# Designing a minibinder against a Rokubacteria PDZ domain-containing protein

The target was a PDZ domain-containing protein from Candidatus Rokubacteria bacterium.

Target sequence: MRLTSMPRAMVGERISAEFGFLLRDPEVQGGEATGRVGTTVPAIASVIRGGAADRAGLEAGDVILQINEQPVLSRDGAREALADASPERPLSLTVRRGGSRLSVTLPSP

Starting binder sequence: MSGERLSEEELEYLRENLRFLQRFARRHERDLKRRGIFTPENREAMREFRREIAEFKRWIRENA

Co-folded model of the target and the binder:
Amino acid sequence: MRLTSMPRAMVGERISAEFGFLLRDPEVQGGEATGRVGTTVPAIASVIRGGAADRAGLEAGDVILQINEQPVLSRDGAREALADASPERPLSLTVRRGGSRLSVTLPSP
Amino acid sequence: MSGERLSEEELEYLRENLRFLQRFARRHERDLKRRGIFTPENREAMREFRREIAEFKRWIRENA
């Protein structure tokens, strides 16, 4: 209806909360200087026990590479991709855990 | 009349979403504390989440 019935960032946060996880910005490594290139993508801060993310095997520290069909390059990008998702459908994530790339499908909550 | 604002129905929808996010924040923090993992990193992530919820609350008030 109106473009702003709910701010897109908050829609994205609502979606992640419904699926039982929070994102965070990557931490700056080694001090105050420039952020490192490879650390701009968001990571899973935490998952709530028993939620869809937990049941699907998502873990704190997982680095988000893609949400559904959208590559993710920043936390803002992740929230925009989440805002396009629906809690009535499964949510597909591609994450990097350690040296592995994993596909995780969160069931609709 | 010429300044159309959010309808009462739209405002109630937004407030319901606000309450959902507030409850989620409380539930999630309680879960982290109960599990003994309310670490500095989780505390900072939760503080940022709450800051954004406060901004959303302010946005609703401005559009009421």

All structures and binding outcomes here were predicted by computation, and none was measured.

## Leu14→Tyr/Leu21→Asn/Glu52→Ala

This variant severely underperformed the starting binder in silico, with no reliable bound structure. On the binder's first helix, Leu14 had rested against target Met6 and Leu21 against target Arg14. On its second, Glu52 had formed salt bridges with target Arg75 and Arg79. Losing either nonpolar packing or charge pairing could have been responsible.

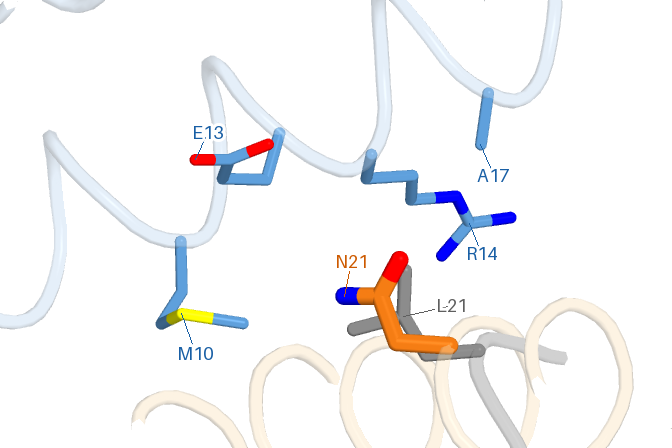
Leu21→Asn near target Met10, Glu13, Arg14 and Ala17, with the old side chain gray, the new one orange and target residues blue. Here and below, any dashes link polar atoms that lie close in one sampled model; the text follows the consensus of the predictions, so the two can differ.

## Glu10→Met/Asn17→Asp/Phe49→Trp

These mutations were predicted to destabilize the complex greatly, and its geometry became uncertain. Binder Glu10 had only grazed the target, but Asn17 had hydrogen-bonded to target Arg14, and Phe49 had lain against target Glu13 and Leu22. The new charge at 17 and the larger ring at 49 were both plausible causes.

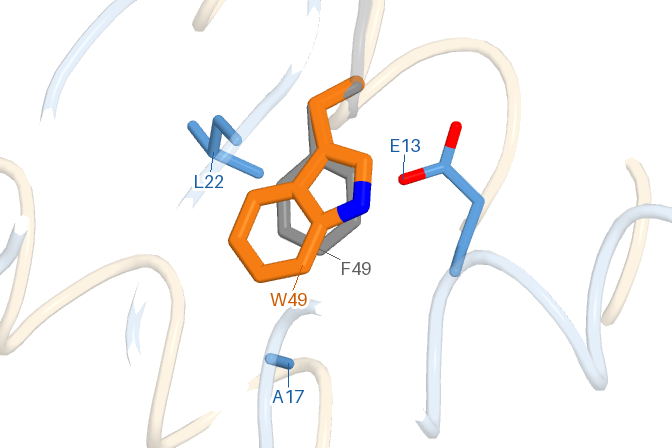
Phe49→Trp near target Glu13, Ala17 and Leu22, with the variant superimposed on the earlier pose.

## Glu4→Tyr/Phe24→Gly

In silico, this pair underperformed by a wide margin and gave no trustworthy docking arrangement. Binder Glu4, in a loop, had made no lasting contact, whereas Phe24 in the first helix had covered target Ala17. Glycine removes that ring and tends to weaken helices, making it the likelier culprit.

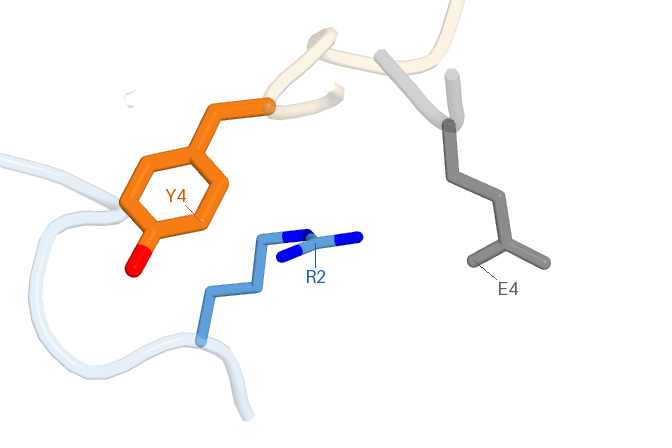
Glu4→Tyr near target Arg2, with the variant overlaid on the earlier pose.

## Glu4→Lys

Reversing this charge left predicted stability essentially unchanged, and the starting binder remained the current lead. Neither side chain engaged the target steadily. This tolerance added to the suspicion that glycine had caused the previous loss.

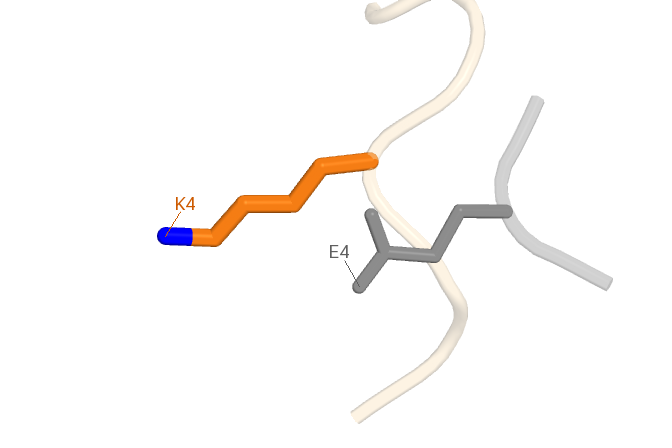
Glu4→Lys, with the old binder superimposed on the new pose and no target residue near enough to draw.

## Phe24→Glu

Glutamate here was predicted to destabilize the complex severely, leaving no dependable bound model. It replaced the binder's ring over target Ala17 with a carboxylate, which is costly to bury against a methyl group. This single mutation suggested that position 24 needed nonpolar bulk.

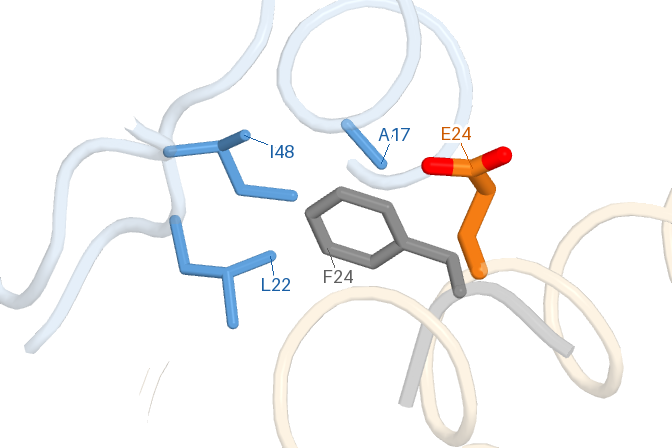
Phe24→Glu near target Ala17, Leu22 and Ile48.

## Asn63→Arg

This variant outperformed the starting binder in silico and became the current lead. Position 63, at the end of the binder's second helix, held no steady contact before or after. Elsewhere, binder Tyr13 gained packing with target Val11, and binder Leu21 and Glu52 with target Met10. Binder Leu14 and Asn17 left target Met6, and binder Asp31 left target Ile48. The contacts did not reveal how a remote mutation produced this shift.

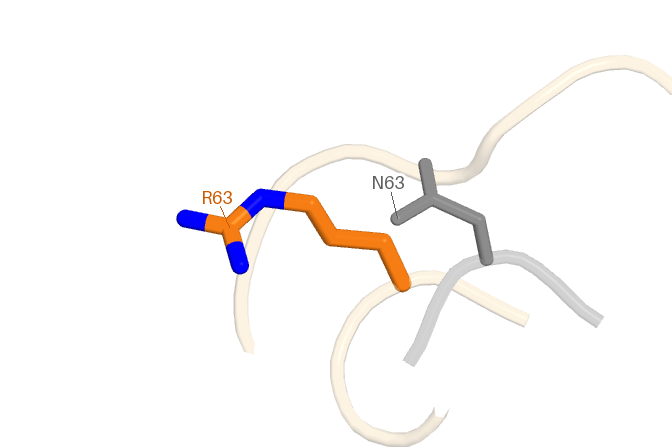
Asn63→Arg, with no target residue near enough to draw.

## Glu41→Ala/Ala45→Thr/Arg61→Glu

Together, these second-helix mutations were predicted to stabilize the complex, and all were carried forward. Binder Ala45 had only brushed target Leu22 and Ala45, while the larger threonine settled against target Ala45. Binder position 41 gave up a salt bridge with target Arg24, position 61 stayed clear, and Phe20 lost contact with target Ala17. Better filling by threonine may have helped, but it was not tested alone.

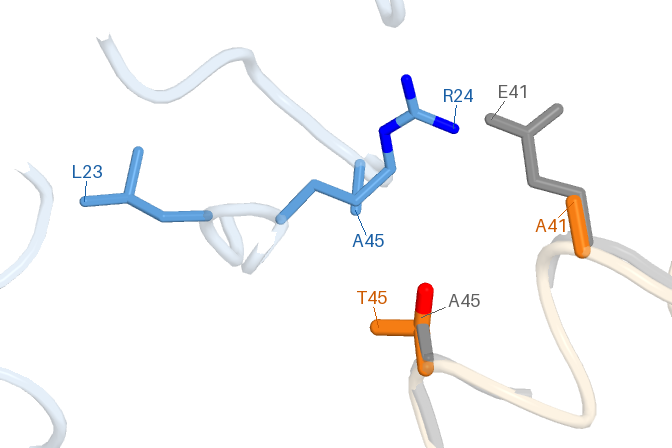
Ala45→Thr/Glu41→Ala near target Leu23, Arg24 and Ala45.

## Glu16→Gln/Leu21→Ile/Glu55→Met

The variant underperformed the current lead in silico. Neutral glutamine lost the salt bridge from binder Glu16 to target Arg14. Binder Leu21 had spanned target Met10, Glu13 and Arg14, but isoleucine, which branches nearer the backbone, reached only Arg14. Position 55 still just skimmed target Met6. The lost charge pair and narrower packing may both have mattered.

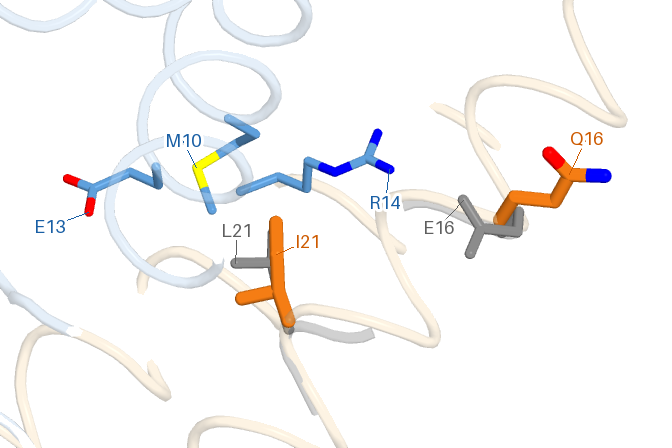
Leu21→Ile/Glu16→Gln near target Met10, Glu13 and Arg14.

## Met1→Asn/Leu14→Tyr

A more stable complex was predicted for this pair, which became the current lead. Binder position 1 stayed off the interface. Tyr14 lay against target Pro7 as leucine had, and binder Phe20 regained target Ala17. Aromatic rings stack well on proline, a possible but unisolated source of the gain. Tyr14 had also appeared in the first variant, so its partners there were the likelier problem.

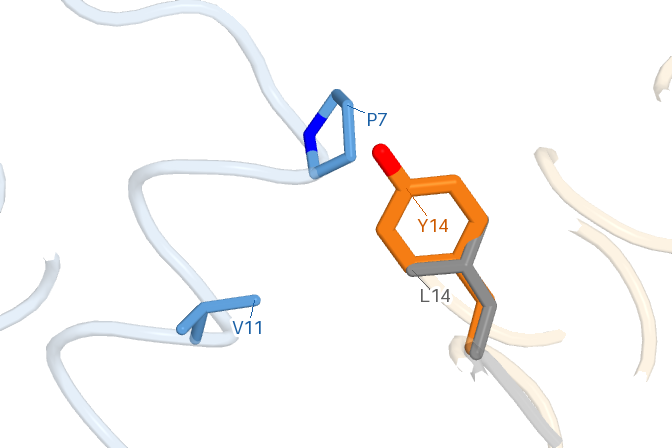
Leu14→Tyr near target Pro7 and Val11.

## Asn17→Glu

This mutation greatly underperformed in silico. Binder Asn17 had packed against and hydrogen-bonded to target Arg14, and glutamate turned the hydrogen bond into a salt bridge. However, binder Glu16 lost its own bridge to that arginine, and binder Phe56 slipped off target Pro7. The neighboring carboxylates may have competed for one partner, an idea also compatible with the earlier Asp17 variant.

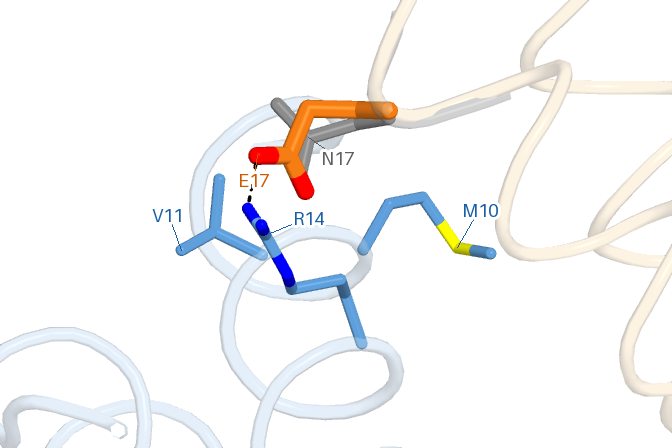
Asn17→Glu near target Met10, Val11 and Arg14.

## Leu21→Met/Glu48→Leu/Glu52→Ala

A large destabilization was predicted for this combination. Binder Met21 kept target Met10 and Arg14 but lost Glu13. Binder Ala52 still touched target Met10 but could not pair with Arg75 or Arg79, and binder Glu16 lost its bridge to target Arg14. New contacts, including binder Leu48 against target Asp25 and Glu27, apparently did not compensate.

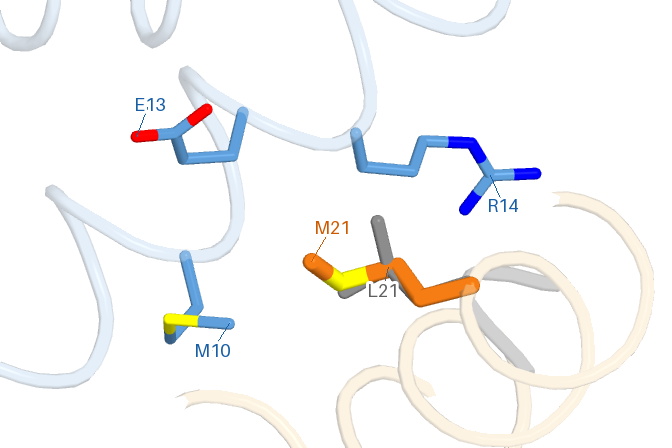
Leu21→Met near target Met10, Glu13 and Arg14.

## Glu52→Met

Methionine underperformed glutamate in silico. It packed against target Met10 and Arg75 and removed a like-charge approach to target Glu13, but gave up the salt bridges to Arg75 and Arg79. Those bridges therefore seemed worth more than the repulsion cost, consistent with both Ala52 variants.

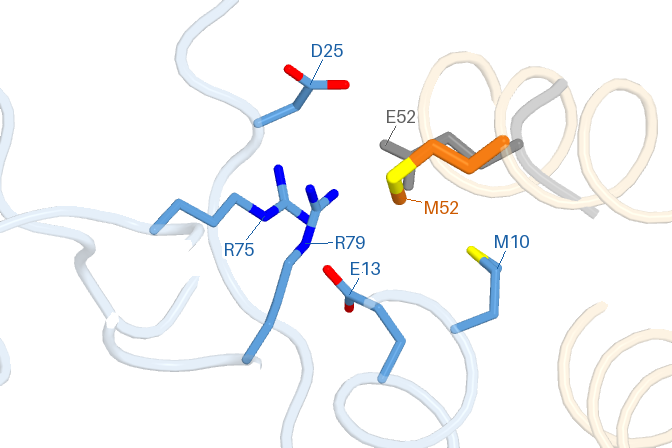
Glu52→Met near target Met10, Glu13, Asp25, Arg75 and Arg79.

## Tyr13→Asp/Tyr14→Asn/Glu55→Ala

These mutations were predicted to destabilize the complex. The binder's tyrosines had covered target Val11 and Pro7. Instead, Asp13 formed a salt bridge with target Arg2, Asn14 hydrogen-bonded to target Ser5, and Ala55 made no steady contact. Binder Leu21 and Glu52 also lost target Met10. Polar contacts near the target's N-terminus seemed a poor exchange for hydrophobic coverage.

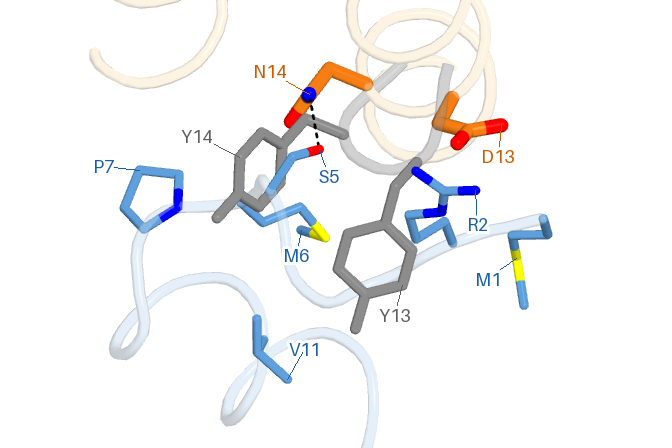
Tyr14→Asn/Tyr13→Asp near target Arg2, Ser5, Pro7 and Val11.

## Asp31→Glu

This variant roughly matched the current lead in silico and was not adopted. Binder Asp31 had packed against target Ile48 and hydrogen-bonded to the backbone of Arg49, while the longer glutamate only grazed Arg49. Those loop contacts appeared to contribute little.

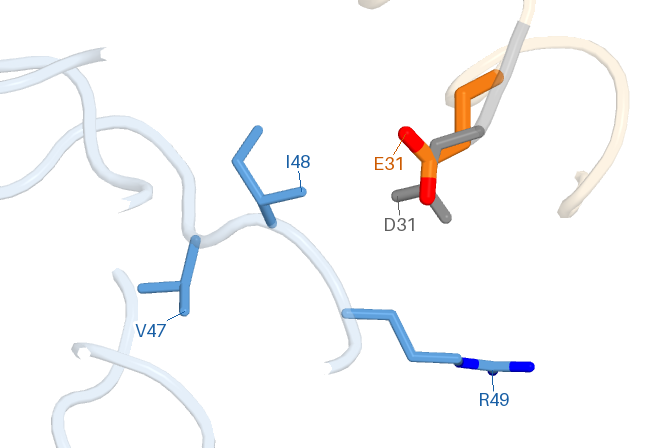
Asp31→Glu near target Val47, Ile48 and Arg49.

## Asn17→Glu/Asp31→Glu/Phe49→Leu

In silico, this combination underperformed heavily. Binder Glu17 again paired with target Arg14 while Glu16 lost its bridge. Binder Glu31 now formed a salt bridge with target Arg49, and Leu49 kept phenylalanine's contact with target Leu22. Glu17 alone had caused a large loss, so the cost of Leu49 could not be judged.

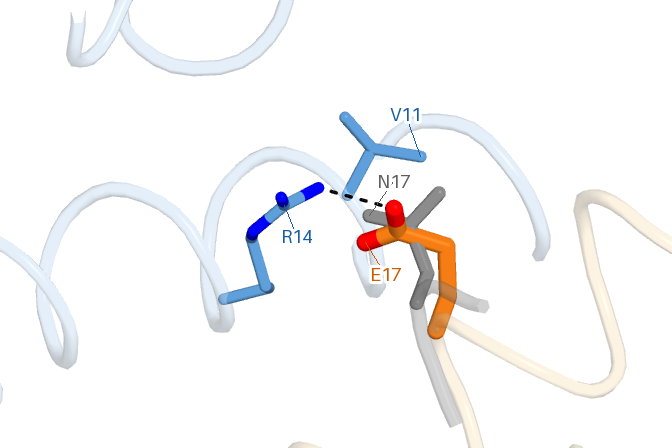
Asn17→Glu near target Val11 and Arg14.

## Glu48→His/Glu55→Val

Predicted stability barely moved, and the current lead was retained. Unlike glutamate, binder His48 packed against target Asp25 and Pro26, while Val55 lost a faint contact with target Met6. Target Leu22 gained binder Thr45 but lost binder Phe24. Extra contact at this edge brought no evident net benefit.

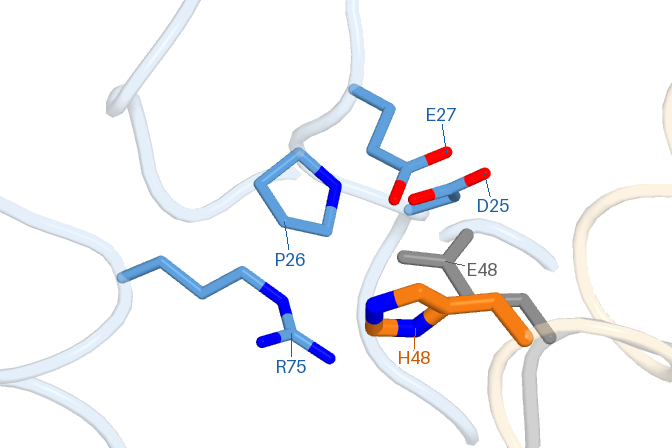
Glu48→His near target Asp25, Pro26, Glu27 and Arg75.

## The final design

The best design carried Met1→Asn/Leu14→Tyr/Glu41→Ala/Ala45→Thr/Arg61→Glu/Asn63→Arg. It greatly outperformed the starting binder in silico, with a confidently predicted interface.

Final binder sequence: NSGERLSEEELEYYRENLRFLQRFARRHERDLKRRGIFTPANRETMREFRREIAEFKRWIEERA

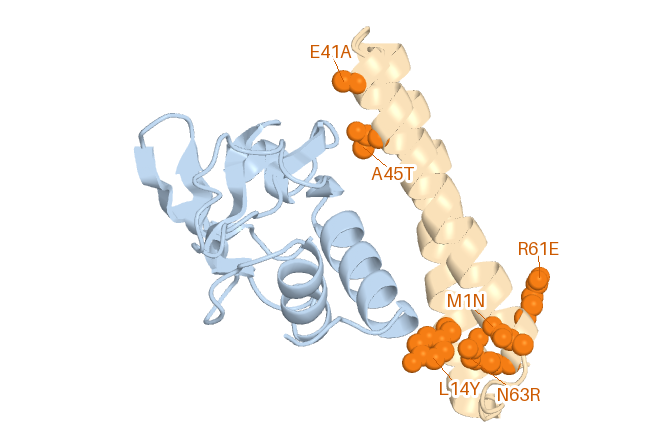
The final complex, with the target pale blue, the binder pale orange and side chains that differ from the start as orange spheres.

## What this target wants from a binder

The predictions favored broad nonpolar coverage of the target's N-terminal helical region. Binder Tyr13 and Tyr14 covered target Val11 and Pro7, Leu21 spanned Met10, Glu13 and Arg14, and Phe24 covered Ala17 and Leu22. Binder Thr45 met target Ala45, and Phe49 met Leu22. Of these positions, only 24 was tested alone.

Other modelled contacts were never mutated: binder Phe20 on target Arg14, Ala17 and Glu18, binder Phe56 and Trp59 on target Met6 and Pro7, and hydrogen bonds from binder His28 and Arg35 to target Ser46 and the Val47 backbone.

The predictions also favored carefully placed charge: binder Glu52 facing target Arg75 and Arg79, and binder Glu16 with a neutral Asn17 at target Arg14. They disfavored an acid at binder position 17, loss of the acid at 52, and small or polar replacements for the hydrophobic side chains at 13, 14, 21 and 24. Binder positions 4, 31, 48 and 55 appeared more tolerant.